# A nanobody against a clostridial plasmid stabilization protein

The target is a plasmid stabilization system protein from Clostridia, possibly a single domain of it: MQYRLRVTREASEDVTGLAGYIARKFANIDAALNFLDKYDKEVQRLTNFPFGYRGVSFEYRGYEIRIKSFGTYNVFFTVDIAEKQVFVLRVLKDRQDWKTILGSQDEYHFE

The starting binder is a 113-residue nanobody: QVQLQESGGGLVQAGGSLRLSCAASGNIFSPGLMGWYRQAPGKEREFVAAIFNPRFILYADSVKGRFTISRDNAKNTVYLQMNSLKPEDTAVYYCASGGGKYWGQGTQVTVSS

Computed backbone of the complex, before any changes:
């Protein structure tokens, strides 16, 4: 049973910023495209079995926020079991202070 | 199964315009990375344009300012507006999705001098 994927504006902006940074750092469009491709594949995998990932000590709309890592990046998401939806909230680098970011944010915008 | 179908190719005079469409059907994912590539006879396939979201769009240097990529997520369709066409734009244009996992069959664009 496949879940419907929903991505917040905040997560989309995170990904856009990361891709832009990668393009500048490596002076290489292909590196940014490869990052976006890998990100895309990893979030699509959430639609098949989103419960295989551990939670963190924060919630969104009554659901535990979960973390999926790929490379040095983390995807933070929630699962709405009743509506069969996965909400991607943020995409942050491994060393970013995601605890402060998630702890201070309780409103997300969907496009 | 995902299928990509290009349309809008054809013969056009230099300086003219064409609009290509790439419609996705089947169990399509959204909003993934989508793009256009082209291959002229005897040449390697080359990158033309890619779109991830409205704020992340990439173009090859050879088409910047002349081509515009856009997408309509509700219709699972990506567009390539090609203006000020040149004979060197002559190629088969391919739509791609999923980092090149899915490709269309291609649409011919021929620009006459």
């Amino acid at each position: 049973m496949q879940y419907r994927l929903r991505v917040t504006r905040e997560a989309s902006e995170d990904v856009t910023g990361l891709a832009g940074y990668i393009a500048r750092k490596f002076a290489n469009i292909d590196a940014a495209l490869n990052f976006l491709d890998k990100y895309d594949k990893e979030v699509q995998r959430l639609t098949n079995f989103p419960f295989g990932y551990r939670g963190v000590s924060f919630e969104y709309r009554g659901y535990e926020i979960r973390i999926k890592s790929f490379g040095t990046y983390n995807v933070f998401f929630t699962v709405d079991i009743a509506e069969k939806q996965v909400f991607v909230l943020r995409v942050l680098k491994d060393r970013q202070d995601w605890k402060t970011i998630l702890g201070s944010q309780d409103e997300y915008h969907f496009e | 199964q995902v299928q990509l179908q290009e349309s809008g190719g054809g013969l056009v005079q230099a300086g003219g315009s064409l609009r290509l469409s790439c419609a996705a059907s089947g169990n399509i994912f959204s909003p993934g990375l989508m793009g256009w590539y082209r291959q002229a006879p005897g040449k390697e396939r080359e990158f033309v344009a890619a779109i991830f979201n409205p704020r992340f769009i990439l173009y090859a240097d050879s088409v910047k300012g002349r081509f515009t990529i856009s997408r309509d997520n509700a219709k699972n369709t990506v567009y390539l507006q090609m203006n000020s066409l040149k004979p060197e734009d002559t190629a088969v244009y391919y739509c791609a999705s999923g980092g090149g996992k899915y490709w269309g069959q291609g649409t011919q664009v021929t620009v006459s001098s």

Residues are numbered sequentially along each chain, with no antibody numbering scheme. The structures and binding effects here, however plausible, are predictions and not measurements.

The site is mostly helical. Target Val15, Ala19, Ile29, Leu33, Leu36 and Tyr39 form a hydrophobic patch, with the acidic Asp37 and Asp40 alongside. The binder covers it with Phe52, Phe56 and Leu58 from CDR2 and its own Leu33 from CDR1. Binder Asn53 hydrogen-bonds to target Thr16, and binder Arg55 forms a salt bridge with target Glu13.

Each mutant is built on the best design so far, the incumbent, and compared with it. All mutations are in the binder.

## The rim near target Asp37 and Gln44

We begin by changing glycine 98 to lysine in CDR3, where the glycine only grazes target Asp37 and Lys41. The predicted verdict is a setback. The mutant has no reliable binding pose. Lysine might seem a natural partner for Asp37, but there may be little room for it, or the loop may need glycine's flexibility.

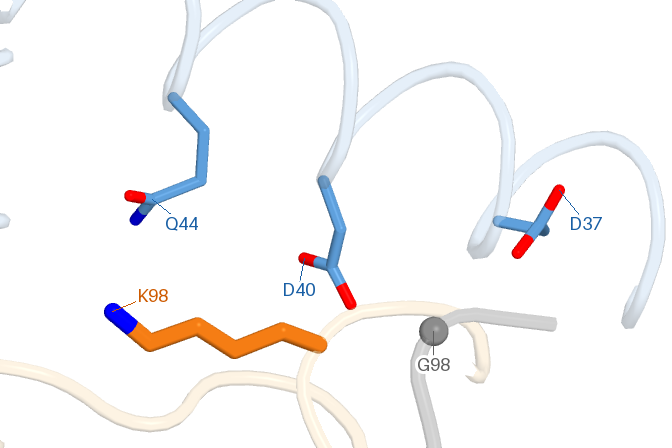
Glycine 98 to lysine near target Asp37, Asp40 and Gln44, with the old side chain gray, the new one orange and target residues blue. Dashes in these pictures mark polar contacts in a single prediction; the text counts only contacts that most of the models share.

Next comes glycine 98 to tryptophan, at the same light contact. Judged against the incumbent, it is predicted to diminish binding. Again no dependable pose emerges. With two such different side chains faring poorly, size or backbone freedom is a likelier cause than charge.

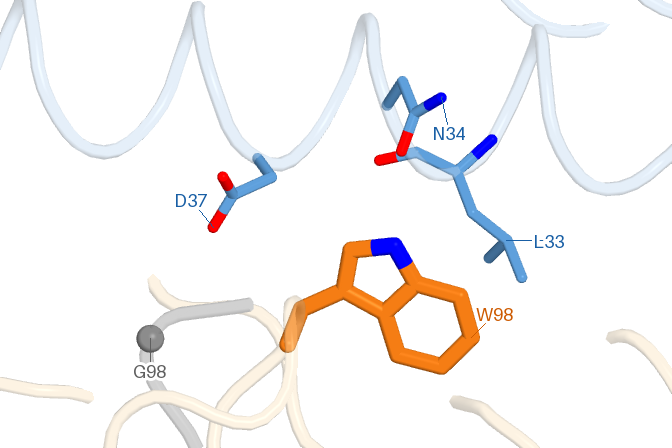
Glycine 98 to tryptophan, laid onto the earlier pose beside target Leu33, Asn34 and Asp37.

In CDR1, we change phenylalanine 29, which brushes target Gln44, to tryptophan. The mutant's modelled hold on the target is essentially unchanged. The larger ring rests against Gln44, but covering an exposed polar side chain probably earns little.

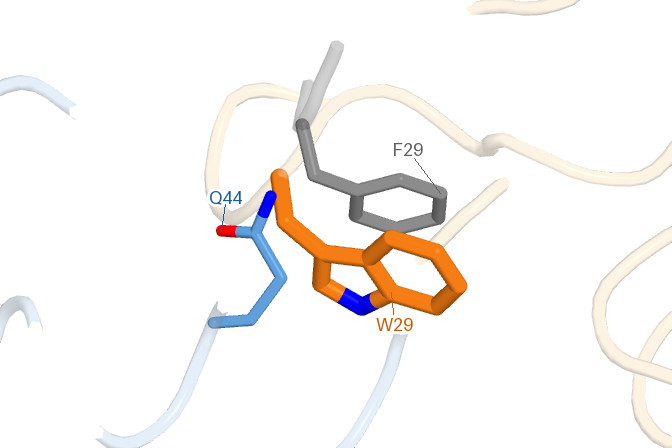
Phenylalanine 29 to tryptophan beside target Gln44.

## CDR2, CDR1 and the hydrophobic patch

This mutant pairs phenylalanine 29 to serine with phenylalanine 52 to arginine. The first ring skims target Gln44, while the second lies against target Val15, Leu36 and Tyr39. In sum, the prediction is a neutral change. The binder adopts a different pose, with Ser29 making no steady contact and Arg52 touching target Leu36 and forming salt bridges to Asp37 and Asp40. Charge pairing may compensate for the lost ring, but the incumbent stays.

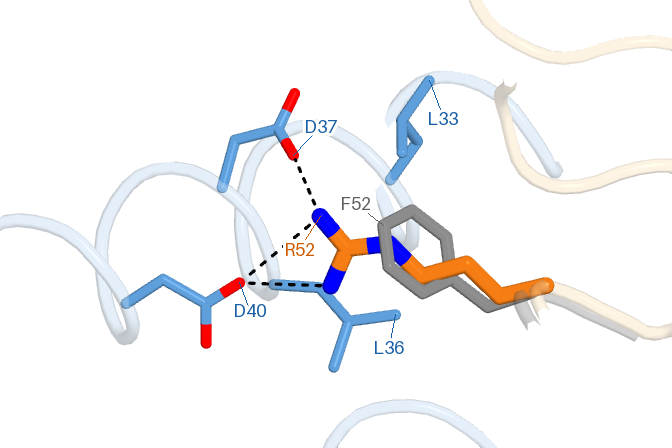
Phenylalanine 52 to arginine among target Leu33, Leu36, Asp37 and Asp40, with the old binder laid onto the new pose.

Now we combine proline 31 to asparagine, leucine 33 to asparagine and leucine 58 to phenylalanine. Pro31 grazes target Asp40, and Leu58 covers target Ile29 and Leu33. The binder's Leu33 meets target Leu33 and Leu36, and its backbone hydrogen-bonds to Asp40. Relative to the incumbent, predicted binding is greatly diminished, with no trustworthy pose. Putting a polar amide against the target's leucines is a plausible cause, though the mutations cannot be separated.

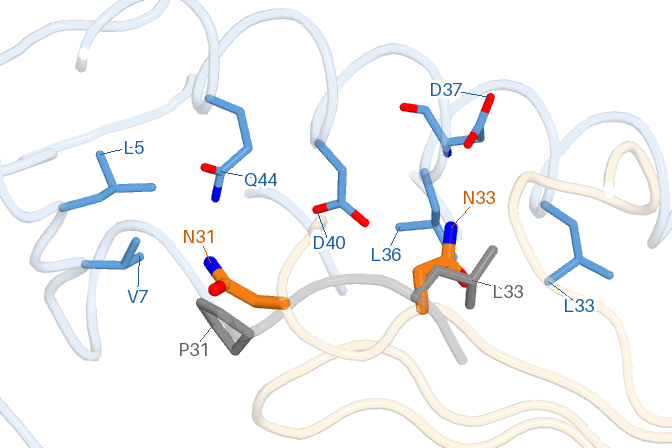
Leucine 33 and proline 31, each to asparagine, near target Leu33, Leu36, Asp37, Asp40 and Gln44.

Phenylalanine 52 to leucine replaces the ring that contacts target Val15, Leu36 and Tyr39. The computed hold is weaker, and the pose becomes uncertain. Hydrophobicity alone seems insufficient here, perhaps because leucine lacks the reach and flat surface of the ring.

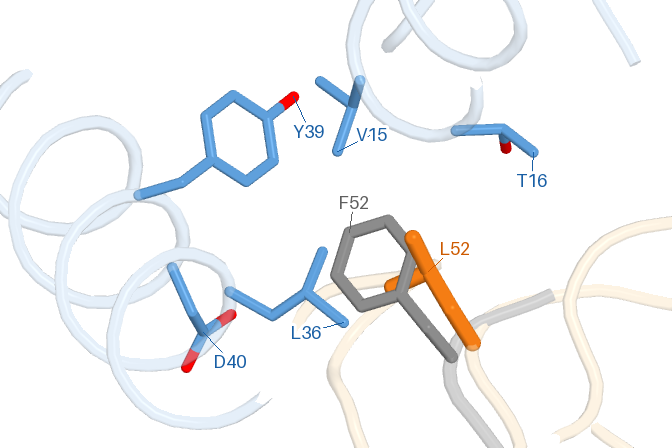
Phenylalanine 52 to leucine near target Val15, Thr16, Leu36, Tyr39 and Asp40.

Proline 31 to tyrosine alters a residue that only skims target Asp40. The predicted result is a setback. With no reliable pose, there are no contacts to explain it, though a bulky ring may fit this part of CDR1 poorly.

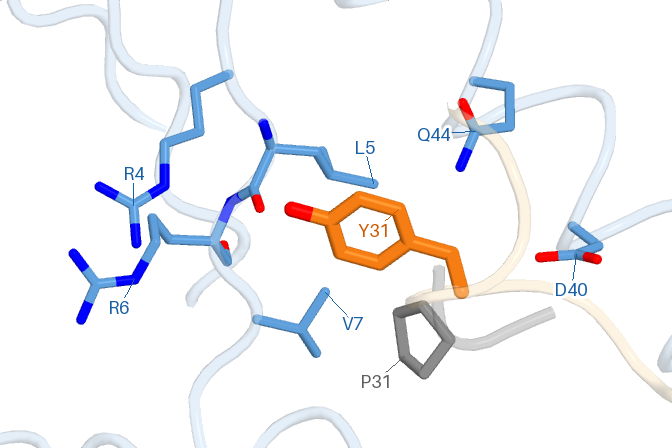
Proline 31 to tyrosine, laid onto the earlier pose near target Leu5, Val7, Asp40 and Gln44.

Phenylalanine 52 to glutamate comes with leucine 58 to isoleucine. Phe52 contacts target Val15, Leu36 and Tyr39, and Leu58 contacts target Ile29 and Leu33. Against the incumbent, the pair is expected to diminish binding sharply. No convincing pose is found. Glutamate would bring negative charge to a greasy surface beside target Asp40, which looks costly, although the isoleucine may contribute.

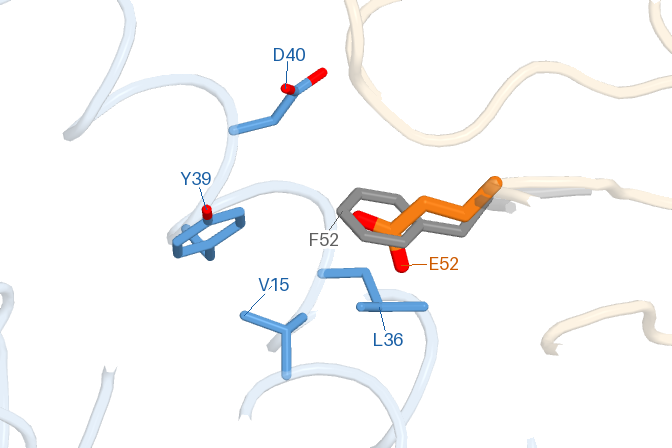
Phenylalanine 52 to glutamate, laid onto the earlier pose near target Val15, Leu36, Tyr39 and Asp40.

Another pairing is phenylalanine 52 to tyrosine with phenylalanine 56 to valine. Phe52 has the contacts just described, and Phe56 lies over target Thr16, Ala19 and Leu36. The modelled hold is stronger, and this mutant becomes the incumbent.

In a shifted pose, Tyr52 rests against target Tyr39 and Asp40 and hydrogen-bonds to the latter. Val56 meets target Ser12, Val15, Thr16 and Leu36, and binder Leu58 also reaches Leu36. The hydrogen bonds from binder Asn53 and the binder's Leu33 backbone are lost, as is the contact between the two chains' Leu33. Tyrosine plausibly suits a boundary between greasy and acidic surface, but neither mutation is tested alone.

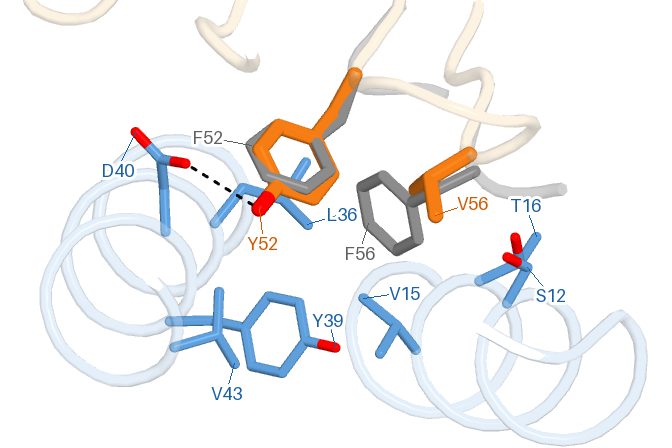
Phenylalanine 52 to tyrosine and phenylalanine 56 to valine near target Val15, Thr16, Leu36, Tyr39 and Asp40, with the old binder laid onto the new pose.

## The loops around target Asn34, Asp37 and Asp40

From the new incumbent, we try proline 31 to leucine, leucine 33 to threonine and glycine 99 to histidine. Pro31 now touches target Gln44, the binder's Leu33 touches target Leu36, and the Gly99 backbone hydrogen-bonds to target Asp37. The predicted summary is a neutral change. Leu31 has no steady partner, Thr33 only brushes the target's leucines, and binder Leu58 leaves Leu36. His99 lies along target Leu33, Asn34 and Asp37 and hydrogen-bonds to Asn34, so gains and losses may cancel.

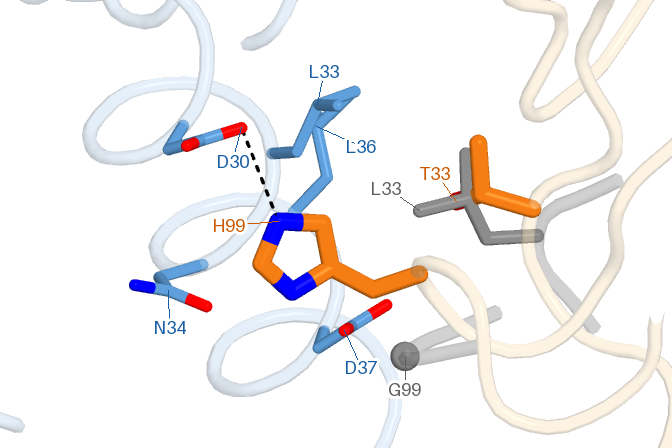
Glycine 99 to histidine and leucine 33 to threonine near target Leu33, Asn34, Leu36 and Asp37.

The next mutant carries proline 31 to serine, proline 54 to glutamate and valine 56 to leucine. Pro31 contacts target Gln44, Pro54 has no steady partner, and Val56 meets target Ser12, Val15, Thr16 and Leu36. Compared with the incumbent, predicted binding is about the same. Ser31 grazes target Asp40, Glu54 stays free, and Leu56 covers target Thr16, Ala19 and Leu36. This looks like an exchange of similar hydrophobic contacts.

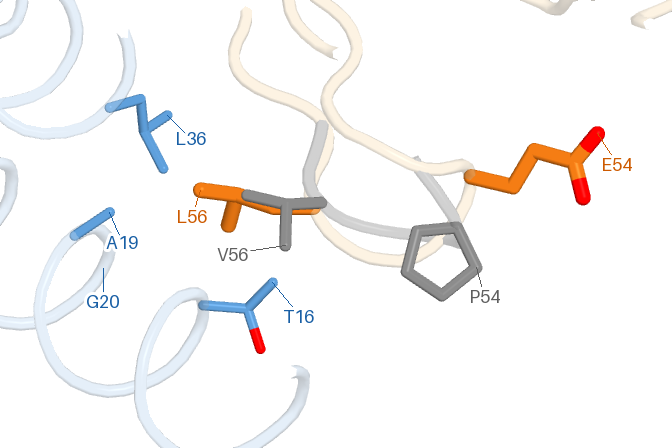
Valine 56 to leucine and proline 54 to glutamate, with target Thr16, Ala19, Gly20 and Leu36 and the old binder laid onto the new pose.

Glycine 99 to asparagine changes the residue whose backbone bonds to target Asp37. The expected hold is unchanged. Asn99 merely brushes Asp37, while the two chains' Leu33 regain contact, possibly an even trade.

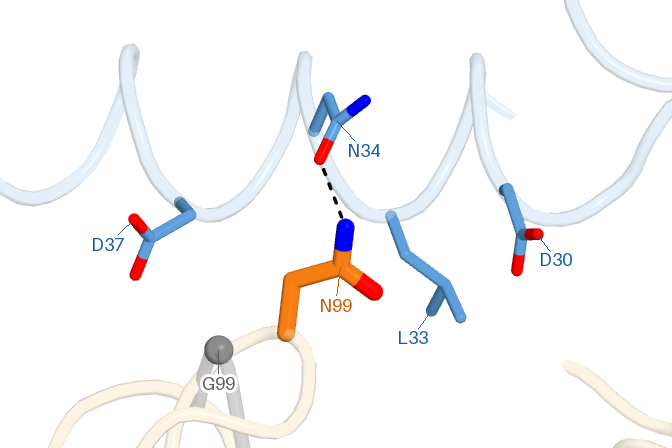
Glycine 99 to asparagine near target Asp30, Leu33, Asn34 and Asp37.

Proline 54 to tyrosine concerns a CDR2 residue with no lasting target contact. The computed verdict is neutral. Tyrosine finds no partner either, which probably explains the indifference, although the bond from binder Gly99 to target Asp37 disappears.

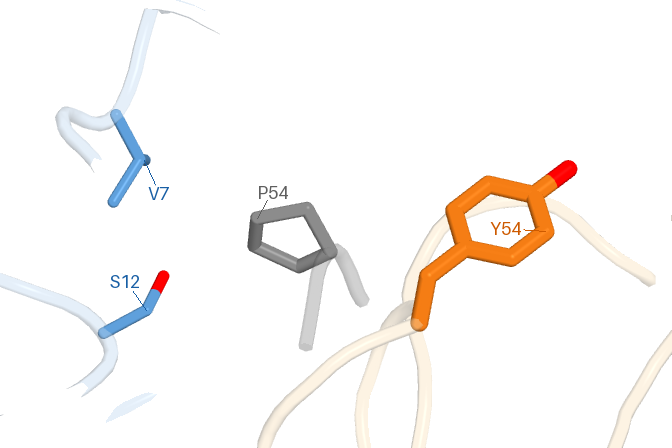
Proline 54 to tyrosine near target Val7 and Ser12.

Glycine 32 to asparagine adds a side chain where CDR1 only grazes target Asp40. Judged against the incumbent, it improves predicted binding and is carried forward. Asn32 sits against Asp40 and hydrogen-bonds to it, likely because its amide is a well-placed donor for the carboxylate. The binder's Leu33 also gains contact with target Asp37, and Tyr52 with target Leu36, while the Gly99 backbone bond is lost.

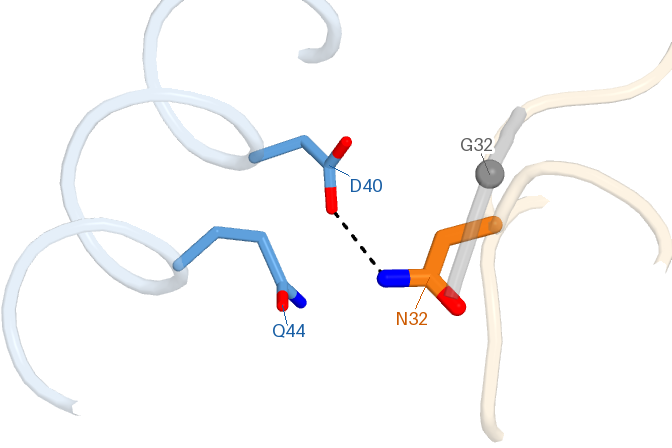
Glycine 32 to asparagine beside target Asp40 and Gln44.

Next door, we change leucine 33, now against target Leu36 and Asp37, to tyrosine. The modelled hold is far weaker, and no credible pose remains. The ring is probably too large for this central position.

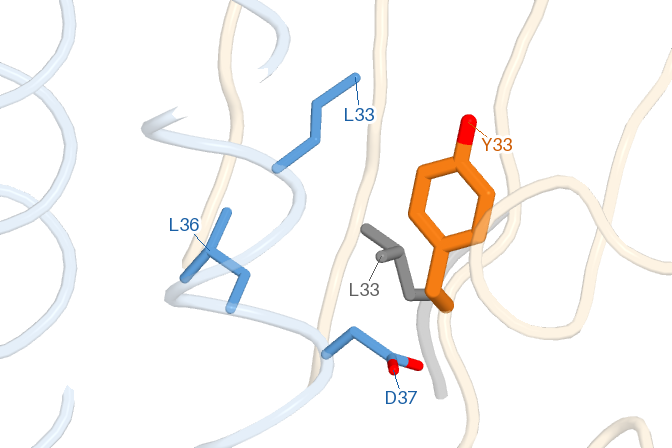
Leucine 33 to tyrosine near target Leu33, Leu36 and Asp37.

Leucine 33 to histidine is then paired with glycine 98 to phenylalanine. The leucine contacts target Leu36 and Asp37, and the glycine skims Asp37. The prediction is a setback. His33 only grazes Asp37, and Phe98 makes no steady contact. Binder Tyr52 loses target Tyr39 and Asp40, hydrogen bond included, while Pro54 and Val56 pick up target Val7 and Ser12. Either ring could be unseating the binder, given earlier results at both positions.

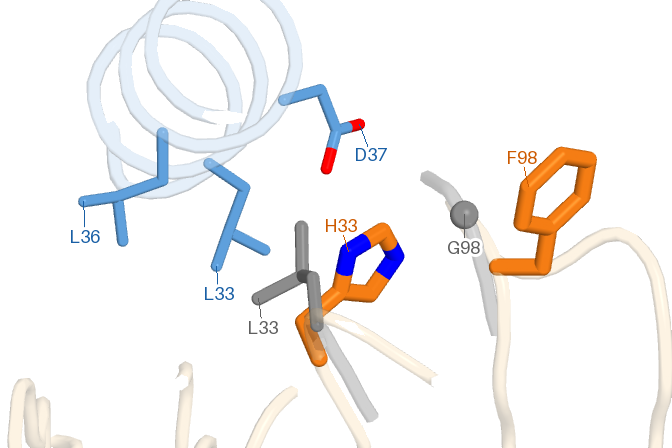
Leucine 33 to histidine and glycine 98 to phenylalanine near target Leu33, Leu36 and Asp37.

## The surface around target Leu33 and the CDR1 flank

Here we combine valine 56 to leucine, leucine 58 to phenylalanine and glycine 99 to asparagine. Val56 contacts target Val15, Thr16 and Leu36, Leu58 contacts target Ile29, and Gly99 brushes target Asp37. Relative to the incumbent, predicted binding improves, and all three are kept.

Leu56 covers target Thr16, Ala19 and Leu36, while Phe58 spreads over target Ile29, Ala32, Leu33 and Leu36. Asn99 meets target Leu33 and Asp37 and hydrogen-bonds to Asn34. Binder Asn53 regains its bond to Thr16, though Tyr52 leaves Tyr39. Fuller coverage of the patch is a likely reason, but no single mutation can take the credit: each appeared earlier in a mutant that did not advance.

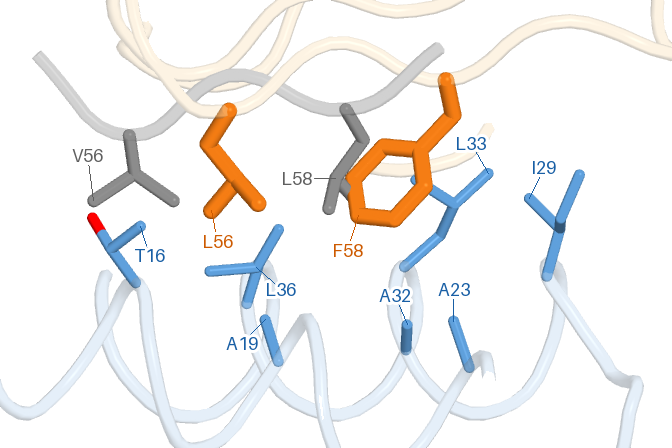
Leucine 58 to phenylalanine and valine 56 to leucine over target Thr16, Ala19, Ile29, Ala32, Leu33 and Leu36.

Proline 31 to leucine now comes alone, with the proline making no steady target contact. The computed hold is stronger, and the mutant takes over as incumbent. Leu31 has no steady contact either, but binder Phe29 gains target Leu5 and Val43, while Phe58 lets go of Leu36. The effect is presumably indirect, with the loop relaxing to seat Phe29. It may depend on both side chain and context, since earlier mutants replacing this proline brought no predicted gain.

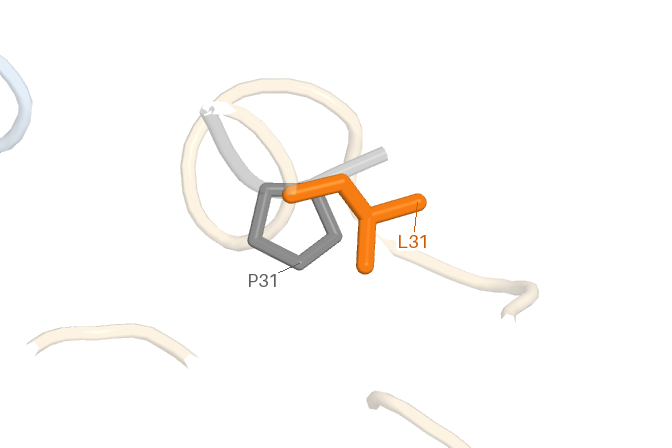
Proline 31 to leucine, with no target residue close enough to be drawn.

Phenylalanine 29 to tyrosine is paired with asparagine 99 to leucine. Phe29 lies against target Leu5, Val43, Gln44 and Thr47, while Asn99 touches target Leu33 and hydrogen-bonds to Asn34. The predicted summary is a setback. Tyr29 loses steady contact, and Leu99 touches target Leu33, Asn34 and Asp37 without the hydrogen bond. The binder's Leu33, Ala50 and Asn53 also lose interactions. The added hydroxyl may not suit the ring's new seat, or the missing amide may be responsible.

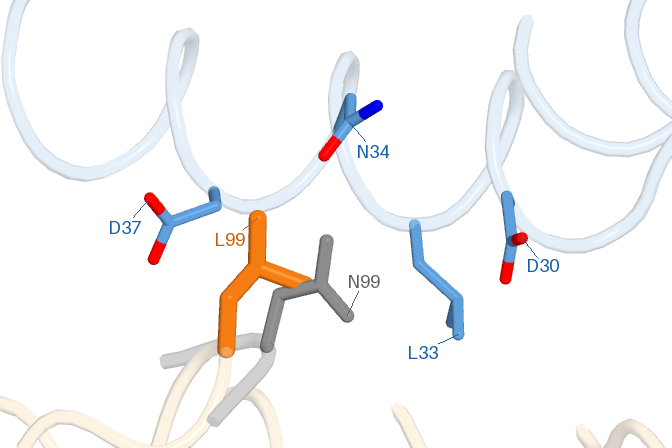
Asparagine 99 to leucine near target Asp30, Leu33, Asn34 and Asp37.

## What this target wants

The best design carries Leu31, Asn32, Tyr52, Leu56, Phe58 and Asn99. Its modelled interface is confident, and it is predicted to bind far better than the start: QVQLQESGGGLVQAGGSLRLSCAASGNIFSLNLMGWYRQAPGKEREFVAAIYNPRLIFYADSVKGRFTISRDNAKNTVYLQMNSLKPEDTAVYYCASGNGKYWGQGTQVTVSS

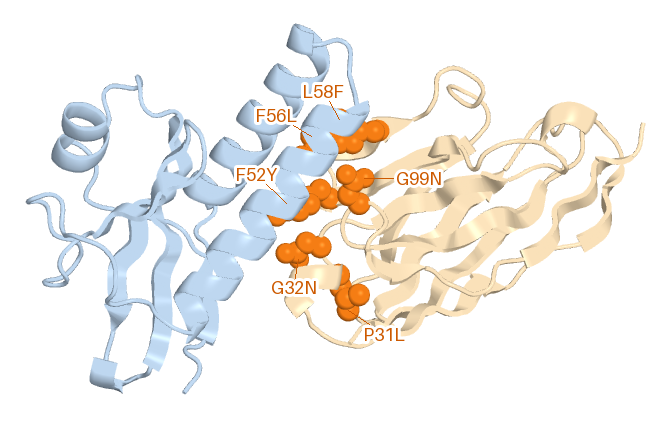
The final complex, with the target pale blue, the binder pale orange and side chains that differ from the start as orange spheres.

The predictions favor broad hydrophobic coverage of target Ala19, Ile29, Ala32, Leu33 and Leu36. The binder supplies it with leucines at 33 and 56 and phenylalanine at 58, supported by Ala50 and framework Phe47. On the flank, they favor phenylalanine at 29 against target Leu5 and Val43, apparently helped by leucine at 31.

Around that patch, they favor neutral hydrogen-bonding side chains: binder Tyr52 and Asn32 for target Asp40, Asn53 for target Thr16, and Asn99 for target Asn34. Only Asn32 and Leu31 show predicted gains as single mutations, so the other changes are best treated as combinations.

The predictions argue against large side chains at binder position 98, tyrosine at 31 or 33, and leucine at 52. Glutamate at 52 and asparagine or histidine at 33 also look risky, though they appear only alongside other mutations. Position 54 seems tolerant and offers little to gain.